The target is a glyoxalase/bleomycin resistance protein/dioxygenase superfamily protein from Geodermatophilaceae, or possibly one domain of it.

Target sequence: MRAGDLYHVGIVTDDLDGVRDEMSELLGYEWTQEVTARTAVCLLGVDTALDLRLVYSRTTPRVELVASLPGNPVWTPAGGSGVHHLGYWSDDLAADRAELEERGFVAEALGQEPGGPAMWGYFAREGAPRIELVSRAMQEYMEQSWRA

Starting minibinder: DDDDDDDDERDDREVRRLEAHMKKISRLFEKATDSEDAAQYFDIFKALEAKFKKIIENTKDPKRRERYERILERLAREMDRYKKQLERRLRRR

Every structure and binding outcome described here is computed rather than measured.

## Round 1: position 51

The starting design is our parent, and the swap is leucine in place of Lys51, a helix 2 residue that hydrogen-bonds to the backbone of the target's Gly45. Against the target, this variant is predicted to perform far worse than the parent. It has no reliable placement, so we cannot read new contacts. Leucine's side chain cannot form hydrogen bonds, which probably costs the binder an anchor on this loop.

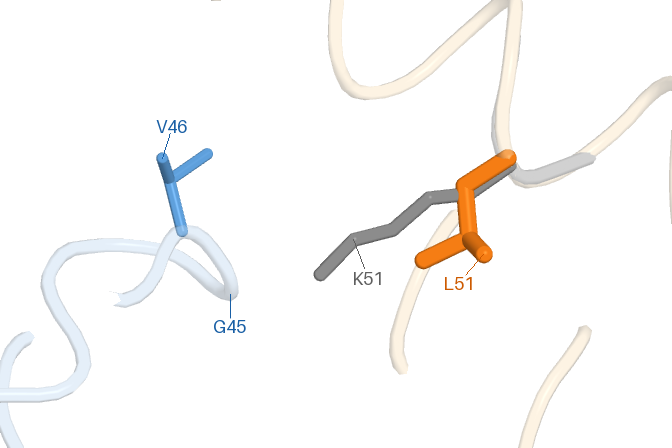
Leucine in place of Lys51, overlaid on the parent's pose near target Gly45 and Val46, with the old side chain gray, the new one orange and target residues blue. These views use one predicted model apiece and draw its polar contacts as dashes; the description keeps to bonds found in a majority of the models.

## Round 2: positions 17, 24 and 27

Helix 1 takes isoleucine in place of Arg17, methionine in place of Lys24 and glutamine in place of Arg27. Arg17 lies against the target's Arg97 and salt-bridges to its Glu101, Lys24 meets target Leu44 and pairs with Glu108, and Arg27 grazes target Glu126.

This variant is one to drop, with far weaker predicted binding and no trustworthy pose. Removing three positive charges that face glutamates is a plausible cause, though we cannot blame any one swap.

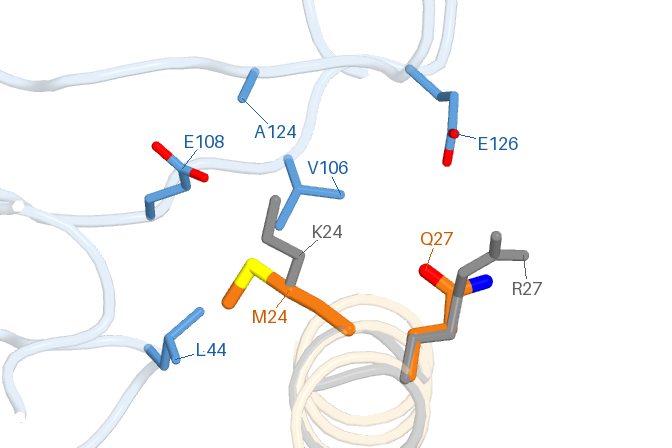
Methionine in place of Lys24 and glutamine in place of Arg27, overlaid on the parent's pose near target Leu44, Glu108 and Glu126.

## Round 3: position 93

Next comes glutamate in place of Arg93, the binder's C-terminal residue, which has no lasting contact with the target. Benchmarked against the parent, the variant ranks about equally for predicted binding. Glu93 also stays clear, so the charge reversal probably happens too far away to matter. Binder Ala20 loses touch with target Val106 at no evident cost, and the parent stands.

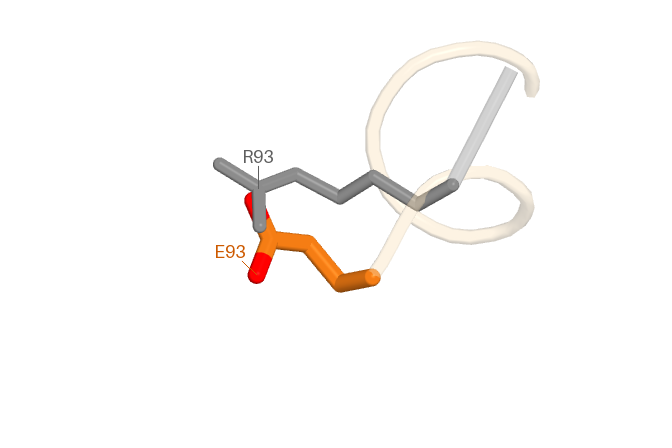
Glutamate in place of Arg93, with no target residue close enough to draw.

## Round 4: position 21

Here we have threonine in place of His21, which rests on the target's Leu44 and hydrogen-bonds to the backbones of both Leu44 and Ala107. In the prediction, the swap appears to compromise binding, and it is set aside.

Thr21 still touches Leu44 but makes neither bond, presumably for lack of reach. Binder Ala20 and Leu48 also come away from target Val106 and Val46, respectively. In this parent, nothing seems to make up for those losses.

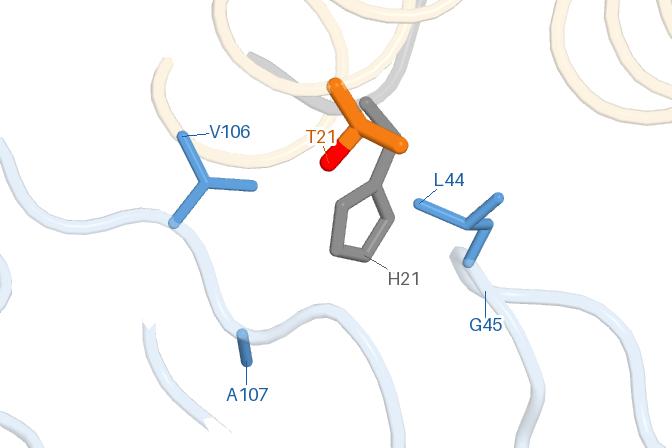
Threonine in place of His21, beside target Leu44, Val106 and Ala107.

## Round 5: position 25

The swap is valine in place of Ile25, a helix 1 residue that only brushes the target's Leu44. Introduced into the binder, it improves the predicted affinity, and this variant becomes the parent. Val25 touches Leu44 just as lightly, so the contacts do not explain the gain. One fewer carbon may simply let the helix sit more comfortably.

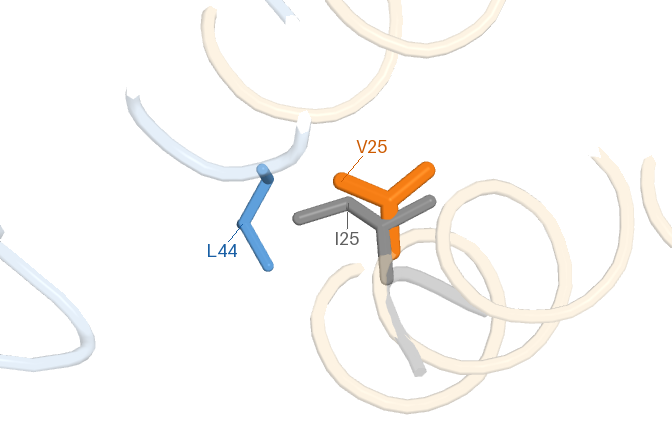
Valine in place of Ile25, beside target Leu44.

## Round 6: positions 28, 41 and 44

This round puts threonine in place of Leu28, leucine in place of Tyr41 and tyrosine in place of Ile44. Leu28 and Tyr41 both lean on the target's Pro73, while Ile44 skims its Leu44 and Val46. The variant is predicted to perform far worse than the parent and is discarded.

Thr28 and Leu41 still reach Pro73, with Leu41 adding target Gly71. Tyr44 contacts target Leu43, Leu44 and Val46 and bonds to their backbone at Leu43 and Val46. Helix 1 seems to shift, however: Arg17 no longer lies against Arg97 and Glu101, and Lys24 leaves Leu44 for Pro73, nearing the target's positive Arg130. That shift, or the smaller side chains around the proline, may outweigh the added contacts.

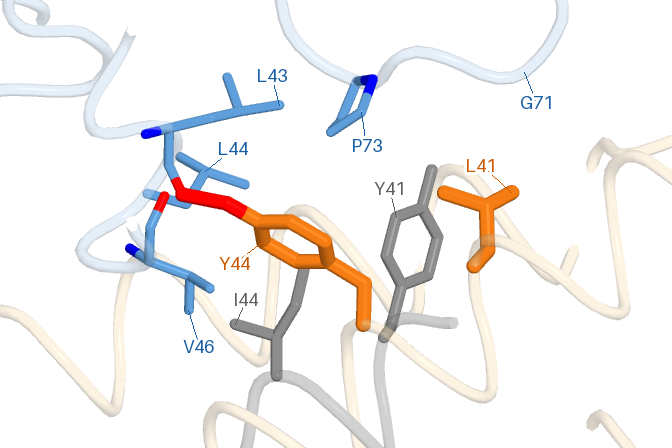
Tyrosine in place of Ile44 and leucine in place of Tyr41, with target Leu43, Leu44, Val46, Gly71 and Pro73.

## Round 7: position 51

Now it is asparagine in place of Lys51, the residue bonded to the target's Gly45 backbone. This one is a drop, predicted to bind worse. Asn51 makes only glancing contact with Gly45. It can donate hydrogen bonds but is probably too short to deliver this one. Together with the leucine result, this suggests that the position needs both length and a polar tip.

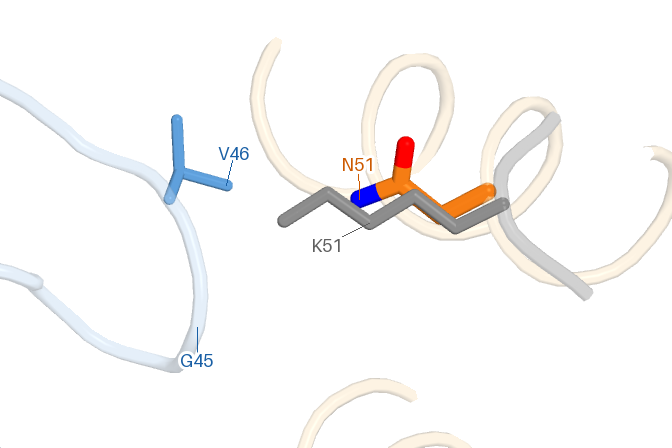
Asparagine in place of Lys51, near target Gly45 and Val46.

## Round 8: positions 34, 42 and 48

The binder takes asparagine in place of Asp34, tyrosine in place of Phe42 and asparagine in place of Leu48. Only Leu48 has steady target contacts, with Gly45 and Val46. Set against the parent, the variant ranks higher for predicted binding, and all three swaps go forward.

Asn48 hydrogen-bonds to the target's Leu44 backbone, while Asn34 and Tyr42 remain off the interface. Binder Ile44 settles onto Val46, and Gln40 gains a bond to the target's Gly71 backbone. A small amide plausibly suits this loop's exposed backbone, although Asn48 is not tested alone and cannot take sole credit.

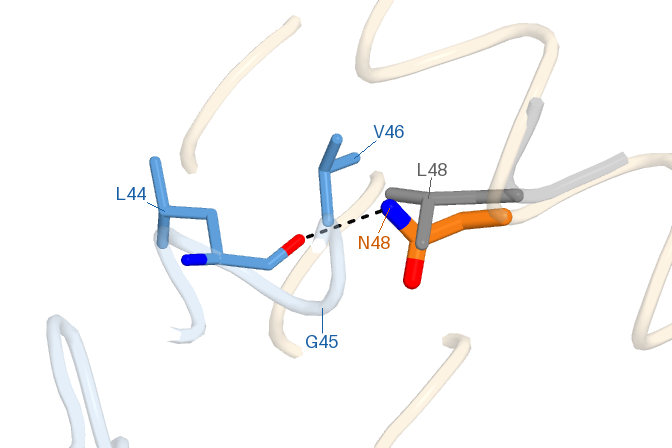
Asparagine in place of Leu48, with target Leu44, Gly45 and Val46.

## Round 9: position 24

We have leucine in place of Lys24, which touches the target's Leu44 and salt-bridges to Glu108. The swap appears neutral for predicted binding and is not kept. Leu24 gives up the salt bridge and nestles against Leu44 and Val106. Hydrophobic contact seems to compensate, so a charge is not essential here, at least in this parent.

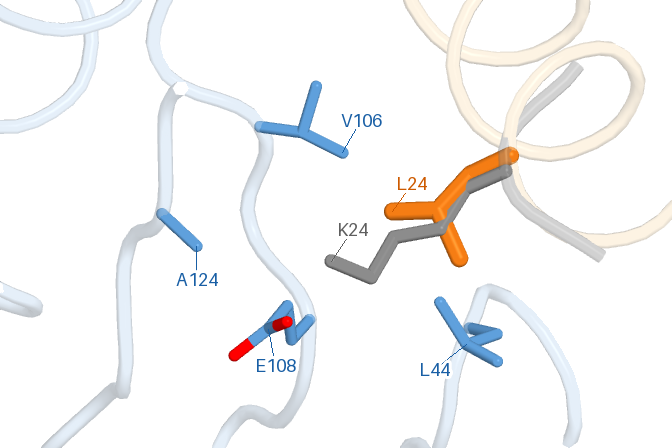
Leucine in place of Lys24, with target Leu44, Val106 and Glu108.

## Round 10: position 37

The swap is proline in place of Asp37, a helix 2 residue that grazes the target's Gly71. With it, the predicted affinity is about conserved, and the parent stays. Pro37 sits more firmly on Gly71 and binder His21 regains a bond to the target's Leu44 backbone, but Gln40 loses its bond to Gly71. These changes may roughly cancel.

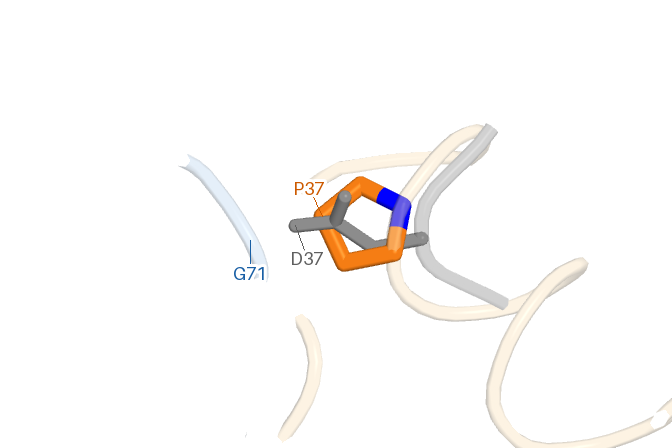
Proline in place of Asp37, beside target Gly71.

## Round 11: position 48

This round puts histidine in place of Asn48, which hydrogen-bonds to the target's Leu44 backbone. The variant is predicted to perform far worse than the parent and goes no further.

His48 keeps that bond and adds contact with Gly45. Binder Val25 closes on Leu44, while Gln40 loses its bond to Gly71. These modest changes do not explain so large a drop. The rigid ring may fit less easily against the loop than either asparagine or leucine.

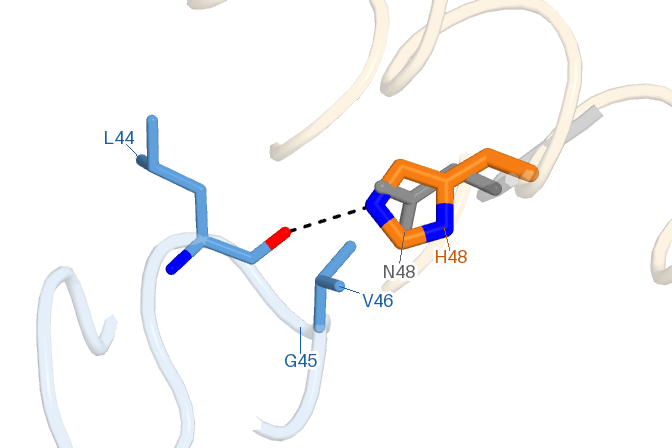
Histidine in place of Asn48, with target Leu44, Gly45 and Val46.

## Round 12: position 44

Tyrosine in place of Ile44 now comes alone, replacing a side chain that rests on the target's Val46. The prediction is no gain, no loss, so isoleucine stays.

Tyr44 spreads over target Leu43, Leu44 and Val46, and binder Val25 draws closer to Leu44. There is apparently room for a ring, but no reward for it. This turns suspicion for round 6 toward the swaps around Pro73, though the parent has changed since then.

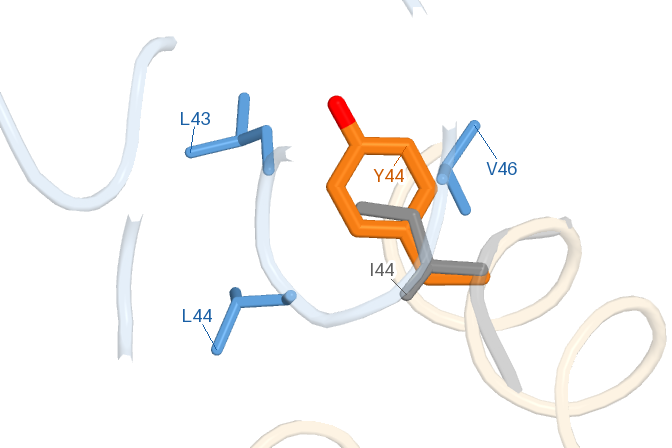
Tyrosine in place of Ile44, with target Leu43, Leu44 and Val46.

## Round 13: positions 21, 24 and 79

The swaps are threonine in place of His21, arginine in place of Lys24 and leucine in place of Met79. In this parent, His21 touches the target's Leu44 and bonds to its Ala107 backbone, Lys24 meets Leu44 and Glu108, and Met79 in helix 3 is off the interface. The variant ranks above the parent for predicted binding and replaces it.

Thr21 keeps only the Leu44 contact, which binder Val25 now shares. Arg24 retains the Glu108 salt bridge and lies across target Val106, which Ala20 leaves, despite approaching the like-charged Arg130. Leu79 makes no steady target contact. Threonine alone was unfavorable in round 4, so its effect seems to depend on context. Arginine's reach may compensate, but the other swaps accumulated since then could also matter.

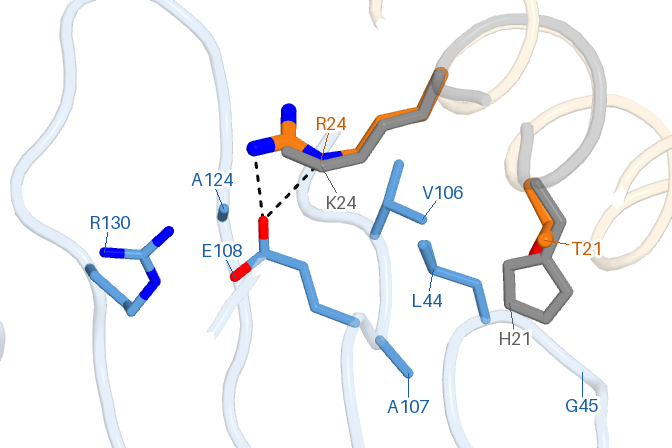
Arginine in place of Lys24 and threonine in place of His21, with target Leu44, Val106, Ala107, Glu108 and Arg130.

## Round 14: positions 28, 33 and 89

Here come tyrosine in place of Leu28, lysine in place of Thr33 and methionine in place of Arg89. Leu28 leans on the target's Pro73, and the other two have no lasting target contact. The set appears neutral in the prediction and is not adopted.

Tyr28 keeps Pro73, reaches target Leu44 and hydrogen-bonds to Glu108, while Lys33 and Met89 stay clear. Binder Arg24 loses Val106, which may offset the additions.

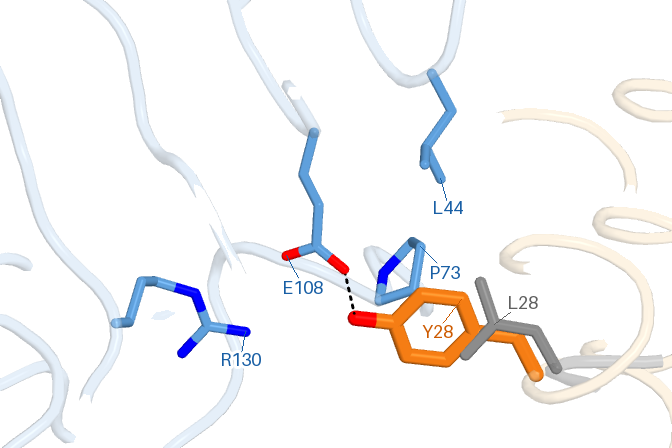
Tyrosine in place of Leu28, with target Leu44, Pro73 and Glu108.

## Round 15: positions 18, 28 and 31

Tyrosine in place of Leu28 is joined by isoleucine in place of Leu18 and arginine in place of Lys31. Of the old residues, only Leu28 engages the target, at Pro73. Predicted affinity is again about conserved, leaving the parent unchanged.

Tyr28 repeats its contacts, Arg24 again leaves Val106, and Ile18 stays off the interface. Arg31 gains a salt bridge to target Glu126, but such a peripheral pair may be too exposed to water to add much.

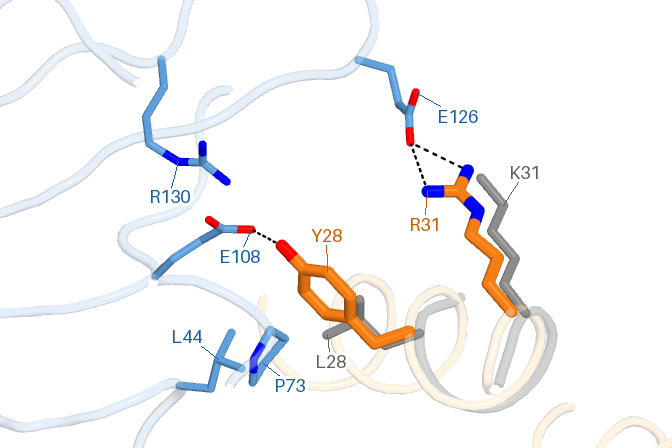
Tyrosine in place of Leu28 and arginine in place of Lys31, with target Pro73, Glu108 and Glu126.

## Round 16: position 28

Now tyrosine in place of Leu28, the neighbor of target Pro73, stands alone. The variant is predicted to perform on par with the parent, and leucine remains.

Tyr28 touches Leu44 and Pro73 and hydrogen-bonds to both Glu108 and Arg130 on the target. Binder Arg24 once more loses Val106, so that loss follows the tyrosine itself. The two side chains may compete for space near Glu108.

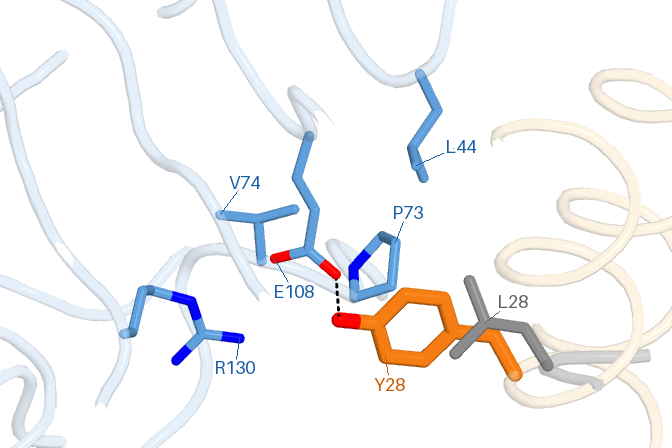
Tyrosine in place of Leu28, with target Leu44, Pro73, Glu108 and Arg130.

## Round 17: positions 17, 37 and 40

The binder takes alanine in place of Arg17, asparagine in place of Asp37 and aspartate in place of Gln40. Arg17 lies along the target's Arg97 and pairs with Glu101. Asp37 brushes target Gly71, and Gln40 now only skims Gly71 and Pro73. This variant is a drop, with weaker predicted binding.

Ala17 hardly reaches Glu101, Asn37 still brushes Gly71, and Asp40 loses contact. Binder Arg16 finds a salt bridge with target Glu102, while Arg24 leaves Val106. Losing Arg17 is the likeliest cause, consistent with round 2, though neither round isolates it.

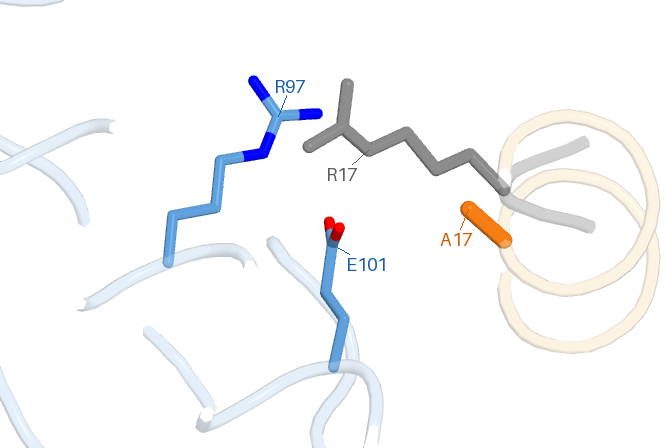
Alanine in place of Arg17, with target Arg97 and Glu101.

## What this target wants

The best design comes from round 13 and carries Thr21, Arg24, Val25, Asn34, Tyr42, Asn48 and Leu79. It is predicted to bind far better than the starting design, with a confidently modelled interface.

Final minibinder: DDDDDDDDERDDREVRRLEATMKRVSRLFEKATNSEDAAQYYDIFKANEAKFKKIIENTKDPKRRERYERILERLARELDRYKKQLERRLRRR

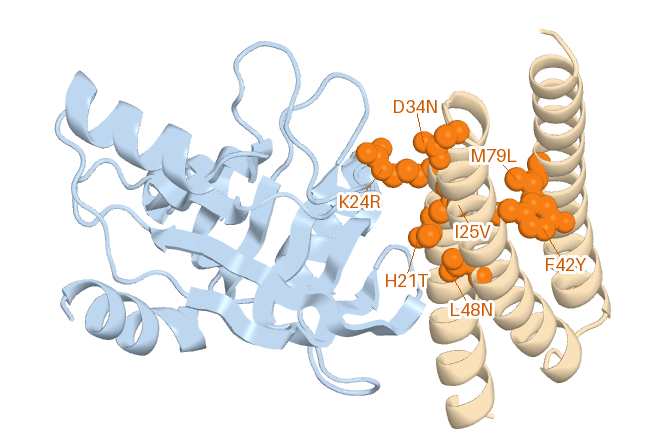
The final complex, with the target pale blue, the binder pale orange and the side chains that differ from the start as orange spheres.

The predictions favor a binder that surrounds the target's Leu44 to Val46 loop. Compact side chains at binder positions 21, 25 and 44 meet its hydrophobic groups, while Asn48 and the long, polar Lys51 bond to its backbone. They also favor keeping substantial hydrophobic or aromatic residues at 28 and 41 against target Pro73, and arginine at 17 opposite Glu101, though the evidence for keeping these comes from combined swaps. Position 24 suits a side chain that can reach target Glu108 or Val106, and arginine reaches both.

The models argue against shortening Lys51, placing histidine at 48, introducing threonine at 21 by itself, or stripping several positive charges from helix 1. Extra contacts alone are a poor guide, since tyrosine at 28 or 44 touches more of the target without improving predicted binding.